A binder at this site on the SpoVG family protein from Eubacteriales has to deal with mixed chemistry. A helix displays greasy side chains among polar ones, a neighbouring strand offers backbone hydrogen bonds and arginines, and the flanking loops carry acids. The problem is to cover the nonpolar surface without stranding polar groups away from both water and a partner.

Target: MATTVAARIDRLNNDDSKTKAYATLTINDAFAIHGVRLIQGKNGLFASMPSRTVTNEQGETEYVPFANPITKEASDAVRTCLVNAYNEAVEAQSEFNDMLNSDIEEVPDEEEPLTQSM

Starting nanobody: QVQLVESGGGSVQAGGSLRLSCAASGVGSNYEAMGWFRQAPGKQREFVAAINLVKKRKYYADSVKGRFTITRDNAKNTMYLQMDSLKPEDTAVYYCNAKIERSPDYYDYYWGQGTQVTVSS

Modelled complex:
């Protein structure tokens, strides 16, 4: 039975940082990996798994992921689904902004009953 | 840390009603807009409704106009989608989203995990 991998974008960044998005990966519709980041590298986008840092014997920082794909097929699947989810989220973001800036006939948001005891 | 949590999804027969909620939490509550998208199996995510919190305007996809109503409870920082006269075509996972200003001209976009709505004929 093949491993299924799916991605959901939790947050899109629009600052100048290399981290373009935060995502959640779901494995076999049963386990989730939170805190996955989509990072703009020199050779394109790549996935960064949630990690801890350690210091090696030379005093250099090393990153040890809490979870990661261990086969090429899984690594490719993770990157592919994450990039696809990112592209879909960016398209939805663009549509959302276009709608918010449009000059379509609007219903003013005033005096709608917002029932809340104050 | 901003989090969006949808609730209120479920199964209903055609012609029925459901009310979705999107509870928002987070530091720096400079929410500029909130909205709903949906995604049916095998289809792309599509816009449903939005509220511009700065301009105080509401927007609806043509397919839901007159049937769905978006509202917001500012005190609870919760957005609602009242869905009436539901059709099987409304079956989808519904996602709330928010546009939040972090600093001048810098906006982050957040998405919830989704809530399933199933409308049977």
């Amino acid at each position: 039975m093949a491993t299924t991998v799916a991605a959901r974008i939790d947050r899109l960044n629009n600052d100048d940082s290399k981290t373009k998005a935060y995502a959640t990966l779901t494995i076999n519709d049963a386990f989730a990996i939170h805190g996955v980041r989509l990072i703009q590298g020199k050779n394109g986008l790549f996935a960064s798994m949630p990690s801890r840092t350690v210091t090696n014997e030379q005093g250099e920082t090393e990153y040890v992921p809490f979870a990661n794909p261990i086969t090429k097929e899984a690594s490719d699947a993770v990157r592919t689904c994450l990039v696809n989810a990112y592209n879909e989220a960016v398209e939805a973001q663009s549509e959302f902004n276009d709608m918010l800036n449009s000059d379509i006939e609007e219903v003013p948001d005033e005096e709608e009953p917002l029932t809340q005891s104050m | 840390q901003v989090q969006l949590v949808e609730s209120g999804g479920g199964s209903v027969q055609a012609g029925g009603s459901l009310r979705l909620s999107c509870a928002a939490s987070g530091v720096g509550s400079n929410y500029e807009a909130m909205g709903w998208f949906r995604q049916a199996p095998g289809k792309q995510r599509e816009f449903v409704a939005a509220i511009n919190l700065v301009k105080k305007r509401k927007y609806y996809a043509d397919s839901v106009k007159g049937r769905f109503t978006i509202t917001r409870d500012n005190a609870k920082n919760t957005m609602y989608l009242q869905m009436d006269s539901l059709k099987p075509e409304d079956t989808a996972v519904y996602y709330c989203n928010a546009k939040i200003e972090r600093s001048p001209d810098y906006y982050d976009y957040y998405w919830g995990q989704g809530t399933q709505v199933t409308v049977s004929s």

All structures here are computed, and every shift in binding is a prediction, not a measurement. Residues are numbered sequentially along each chain, without an antibody numbering scheme.

At the start, the binder's A33, F37, F47, A50 and Y59 covered the target helix around A92, F96, M99 and L100. CDR3 and the following framework ran along the target's R8 to D15, while CDR2 reached its acidic tail.

## Variant 1: I51T

I51T scored level with the starting design and was not kept. This CDR2 position only grazed the target's D109, whether it held isoleucine or the smaller, polar threonine, so there was apparently little to gain or lose.

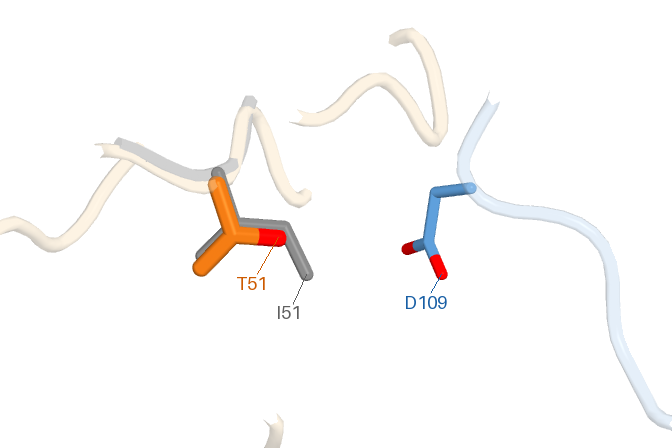
I51T near the target's D109, with the old side chain gray, the new one orange and target residues blue, as in all the close-ups. In every panel, a dashed line is a polar contact in that particular model; the text follows the consensus of the predictions, so the two can differ.

## Variant 2: K58T+R102K

K58T+R102K was predicted to bind better and became the best design so far. In CDR2, K58 had packed and formed a salt bridge with the target's D109. Threonine made no lasting contact, and the binder's K56 also lost its backbone pairing with D109. In CDR3, K102 stayed near the target's like-charged R11, as arginine had, but added a salt bridge to D15. That bridge may have outweighed the lost tail contacts, although neither swap was tested alone.

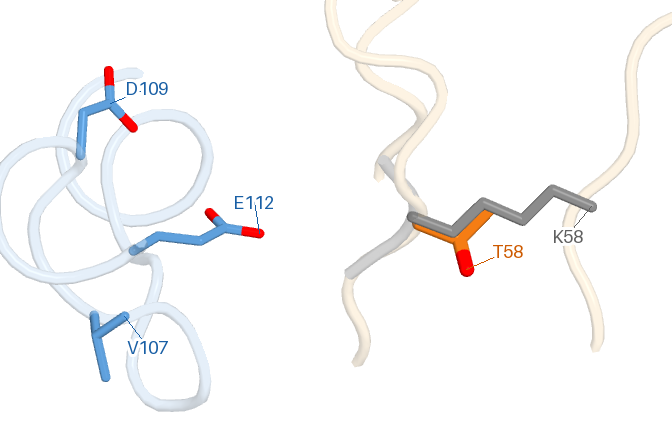
K58T with the target's V107, D109 and E112.

## Variant 3: A33S+Y59K

With A33S+Y59K, the modelled interaction got much weaker. In CDR1, A33 had packed against the target's F96 and L100, whereas serine kept only F96. In CDR2, Y59 had covered the target's M99 and L100 and hydrogen-bonded to the L100 backbone, but lysine retained just the M99 contact. Both swaps brought more polar groups to a greasy patch, which probably suited it poorly.

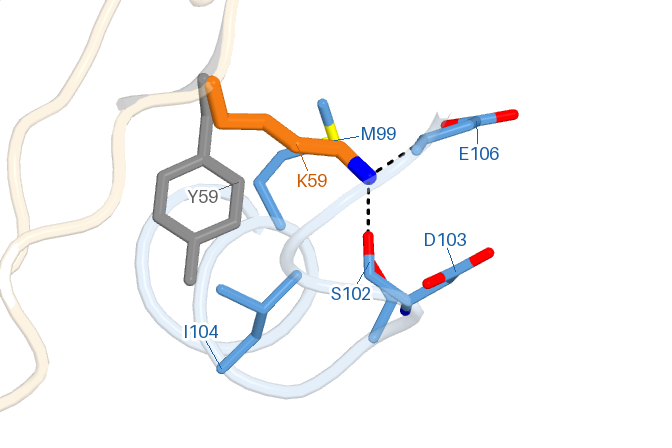
Y59K with the target's M99, S102, D103, I104 and E106, the old binder superimposed on the new pose.

## Variant 4: N52M+K99M

N52M+K99M scored below the best design so far. Methionine at CDR2 position 52 packed against the target's L100, which asparagine had only brushed. Methionine at CDR3 position 99, however, could not replace lysine's hydrogen bond to the target's N97. Despite new contacts with the target's Q93, the binder also lost A33's packing on L100, F47's on E95 and Y59's bond to the L100 backbone. The added hydrophobic bulk seems to have disturbed the existing fit.

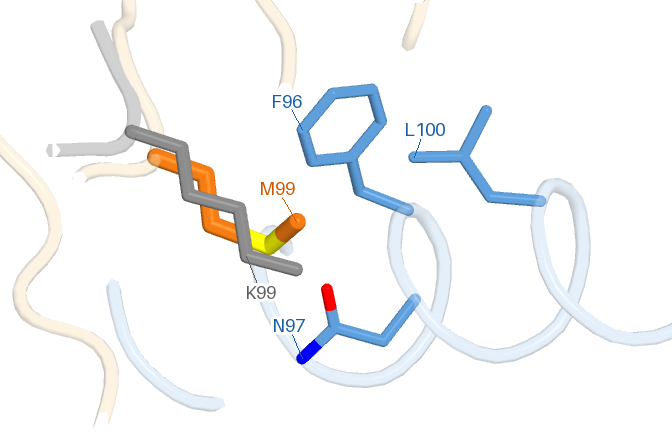
K99M beside the target's F96, N97 and L100.

## Variant 5: Y59W+Y110F

Y59W+Y110F was expected to reduce affinity. W59 still lay against the target's M99 and L100, and F110 in CDR3 still lay against its R11. Each position had lost the tyrosine hydroxyl, though, and the hydrogen bonds to the L100 backbone and to R11 disappeared. Aromatic packing alone was apparently not enough at one or both positions.

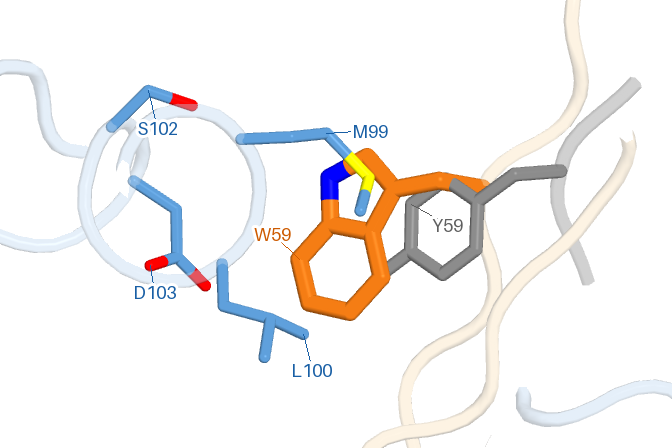
Y59W with the target's M99, L100, S102 and D103.

## Variant 6: N52M+K55D

N52M+K55D was predicted to bind worse. M52 again packed against the target's L100, and the binder's Y109 picked up a contact with F96. In CDR2, K55 had formed a salt bridge with the target's D103, while aspartate found no stable partner. An acid facing an acidic tail is a plausible cause, but N52M had now appeared in two weaker variants and may share the blame.

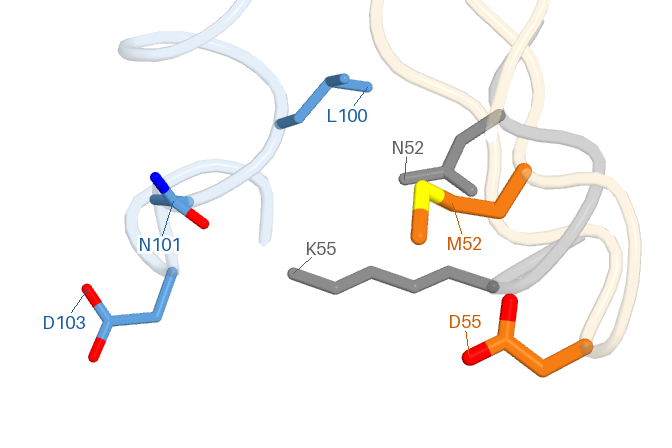
K55D and N52M near the target's L100, N101 and D103.

## Variant 7: G35A+Y59F

G35A+Y59F scored far below the best design so far. Alanine at CDR1 position 35 pressed against the target's F96, which glycine had scarcely reached. F59 packed on the target's M99, L100 and D103 but could not hydrogen-bond to the L100 backbone. The binder shifted, and its F47 came away from the target's E95. The extra methyl may have crowded F96, the missing hydroxyl may have loosened the helix contact, or both.

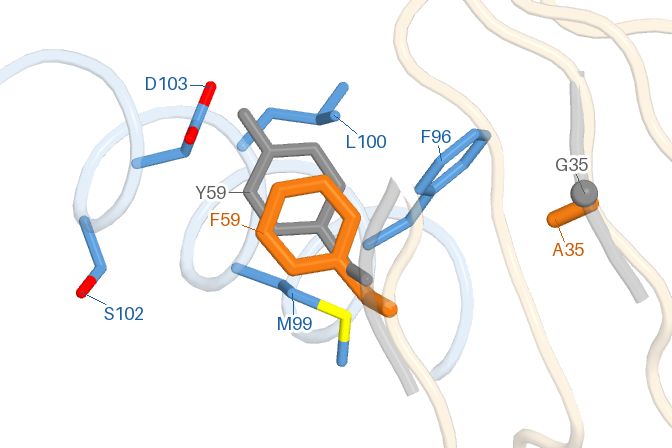
Y59F and G35A with the target's F96, M99, L100, S102 and D103.

## Variant 8: M34E

M34E left predicted binding essentially unchanged and was not carried forward. Both residues made only glancing contact with the target's F96, though the binder's Y109 gained packing there. This CDR1 side chain usually points into a nanobody's core, so an indifferent interface does not mean the fold would tolerate a charge.

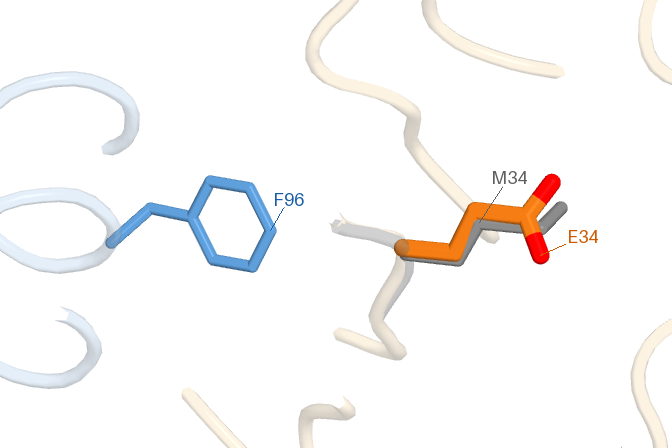
M34E near the target's F96.

## Variant 9: Y106K

Y106K scored about the same as the best design so far, which stayed in place. The CDR3 tyrosine had rested against the target's D15. Lysine could in principle pair with that acidic loop, but in this pose it made no persistent contact, and losing the ring seemed to cost little.

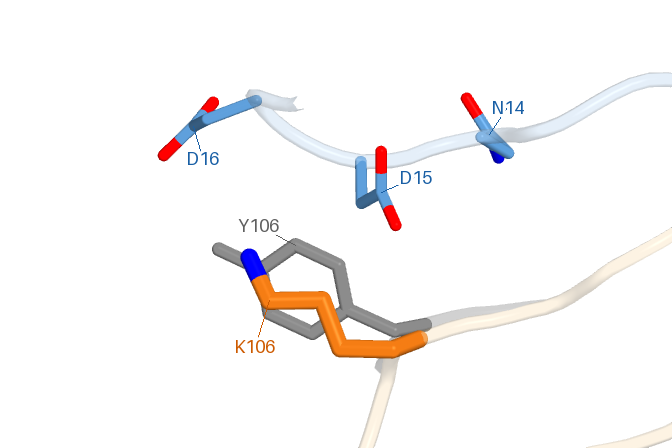
Y106K beside the target's N14, D15 and D16.

## Variant 10: S103G+Y109M

The modelled interaction got stronger with S103G+Y109M, and both CDR3 swaps were kept. Position 103 had no steady target contact before or after, though glycine may have let the loop bend differently. Y109 had packed against the target's N14, Q93 and N97 and hydrogen-bonded to N97. Methionine packed against Q93 and F96 instead, preserving the backbone pairing with the target's L12, and the pose shifted. A flexible, nonpolar side chain may fit better between strand and helix than a rigid ring.

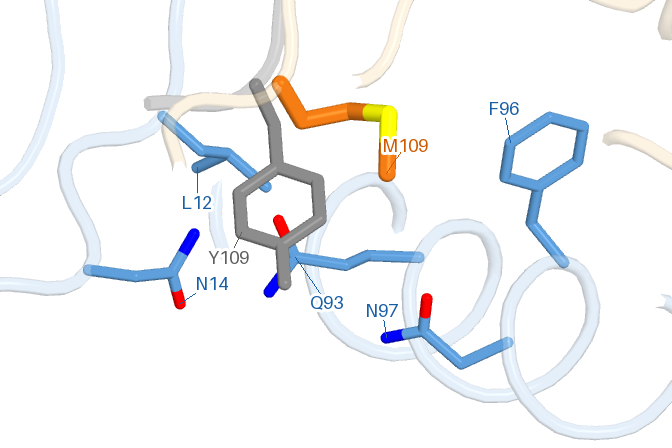
Y109M among the target's L12, N14, Q93, F96 and N97.

## Variant 11: G35L+K55F

G35L+K55F was predicted to bind much worse. Beforehand, G35 had lightly touched the target's F96, and K55 its D103. The variant had no reliable pose, so its contacts cannot explain the result. Crowding at F96 would be consistent with the G35A variant, but removing a positive charge near the acidic tail could also have mattered.

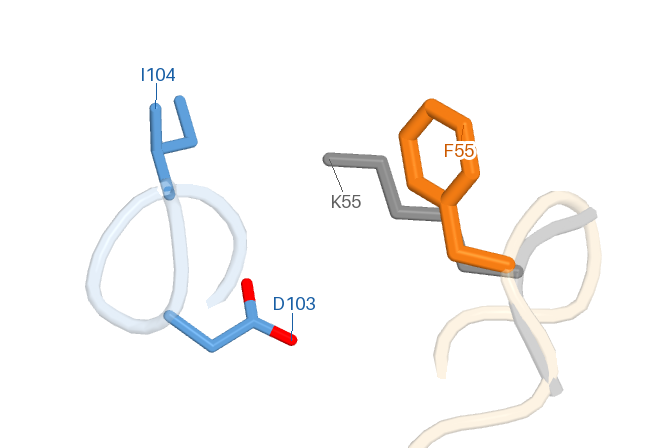
K55F near the target's D103 and I104, with the variant overlaid on the earlier design's pose.

## Variant 12: Y106D+Y110S

Y106D+Y110S was expected to lower affinity. Position 106 only skimmed the target's N14 either way, but aspartate added negative charge near an acidic loop. S110 gave up tyrosine's packing and hydrogen bond with the target's R11. The binder's Q1 took up contacts with R11 and its N52 packed on L100, while its Y107 lost a hydrogen bond to N14. As with Y110F, a weaker hold on R11 from position 110 may have contributed.

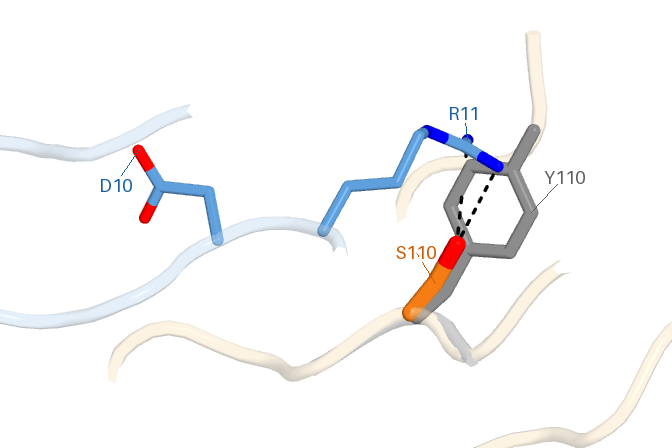
Y110S with the target's D10 and R11, the old binder superimposed on the new pose.

## Variant 13: Y106K

Y106K, now on the background containing G103 and M109, scored above the best design so far and replaced it. Where tyrosine had hardly reached the target's N14, lysine packed against D15 and formed a salt bridge with D16. The binder's K102 regained its bridge to D15 and was no longer close to R11, although the binder's D108 now sat near the like-charged D15. This same swap had been neutral earlier, which suggests that the shifted pose brought the acidic loop within reach.

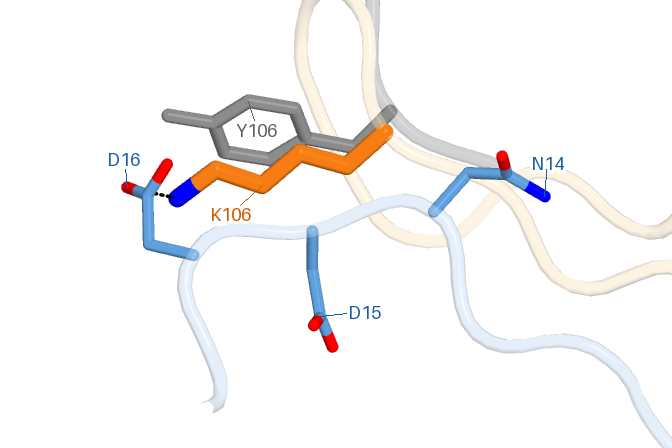
Y106K with the target's N14, D15 and D16.

## Variant 14: K106Y+M109Y

Restoring both tyrosines with K106Y+M109Y made the modelled interaction far weaker. Y106 packed against the target's N14 and D15 and hydrogen-bonded to D15, but the salt bridges from binder positions 106 and 102 were gone. Y109 kept the L12 backbone pairing and recovered its hydrogen bond to the target's N97, while the binder's Y107 lost its packing and backbone pairing with N14. The drop was larger than the gain from Y106K alone, hinting that methionine at 109 mattered too.

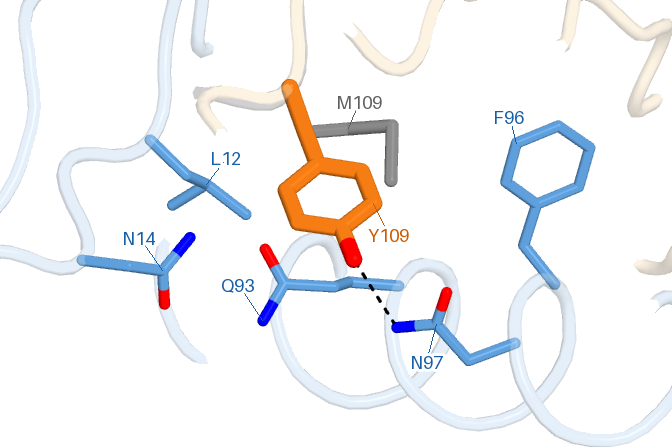
M109Y among the target's L12, N14, Q93, F96 and N97.

## Variant 15: R57K+Y107G

R57K+Y107G was predicted to bind worse. In CDR2, K57 kept arginine's salt bridge to the target's D103 but not its packing. In CDR3, Y107 had paired backbones with the target's N14, packed against N14 and Q93, and hydrogen-bonded to N97. Glycine left only faint contact. The binder's K102 lost its D15 bridge and F47 left F96, although its D105 gained a bridge to R11. The tyrosine had probably been bracing CDR3 between loop and helix.

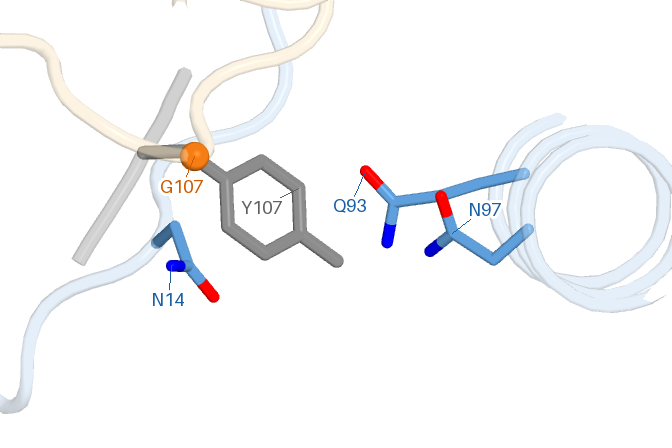
Y107G with the target's N14, Q93 and N97.

## Variant 16: K102R+Y107G

K102R+Y107G also scored below the best design so far. Lysine at 102 had packed and paired with the target's D15, whereas arginine settled on no partner. G107 again gave up tyrosine's hold on the target's N14, Q93 and N97, and the binder's K106 let go of D15 and D16. Y107G, common to this variant and the previous one, is the likelier cause, though it was never isolated.

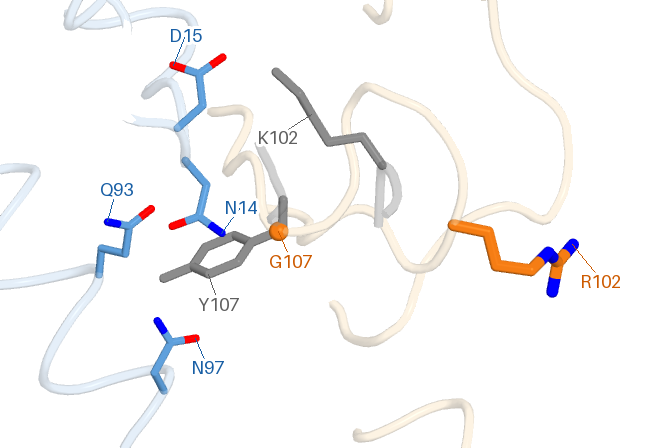
Y107G and K102R near the target's N14, D15, Q93 and N97.

## Variant 17: N52V+Y107L

N52V+Y107L was expected to reduce affinity sharply. N52 had been in slight contact with the target's L100, and Y107 had spanned its N14, Q93 and N97. No trustworthy pose emerged, so the reason is uncertain. Leucine lacks tyrosine's ring and hydroxyl, while valine put a nonpolar group where methionine had already accompanied weaker predictions.

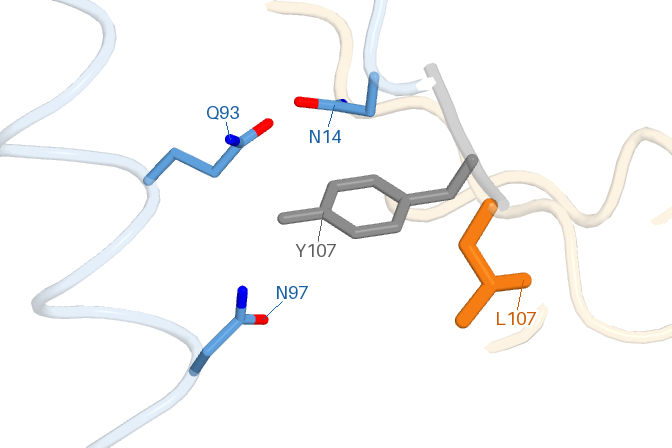
Y107L with the target's N14, Q93 and N97.

## What the target wants from a binder

The best design overall was variant 13, carrying K58T+R102K+S103G+Y106K+Y109M. It scored far above the start, with a confidently predicted interface.

Final nanobody: QVQLVESGGGSVQAGGSLRLSCAASGVGSNYEAMGWFRQAPGKQREFVAAINLVKKRTYYADSVKGRFTITRDNAKNTMYLQMDSLKPEDTAVYYCNAKIEKGPDKYDMYWGQGTQVTVSS

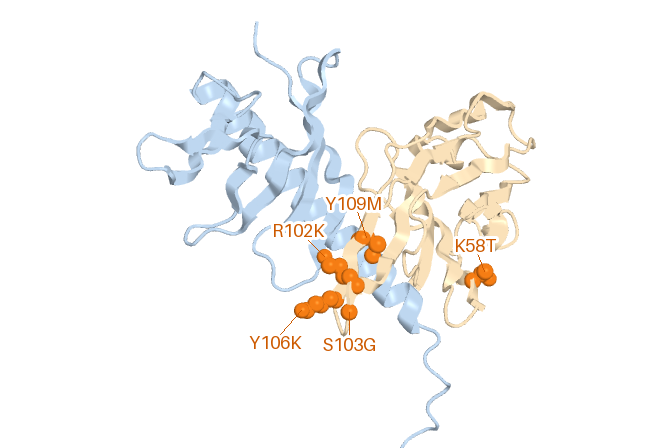
The whole final complex, with the target pale blue, the binder pale orange and side chains that differ from the start as orange spheres.

On the target's helix, the predictions favored a close nonpolar fit around F96, M99 and L100, supplied by the binder's small A33 and A50, aromatic F37, F47 and Y59, and flexible M109, with G35 leaving room. Along the target's strand and adjoining loop, the binder's W111, M109 and Y107 paired backbones with D10, L12 and N14.

Tyrosine was favored at binder positions 59, 107 and 110, where it both packed and hydrogen-bonded, to the target's L100 backbone, N97 and R11 respectively. The favored charges were complementary: the binder's K102 and K106 at the target's D15 and D16, K55 and R57 at D103, and D108 at R11. Contact with the more distant D109 appeared dispensable.

The predictions argued against bulk at binder position 35, nonpolar swaps at 52, replacing those three tyrosines, and acids at 55 or 106. Each of these was tried only alongside another swap, so they are patterns to avoid rather than isolated effects.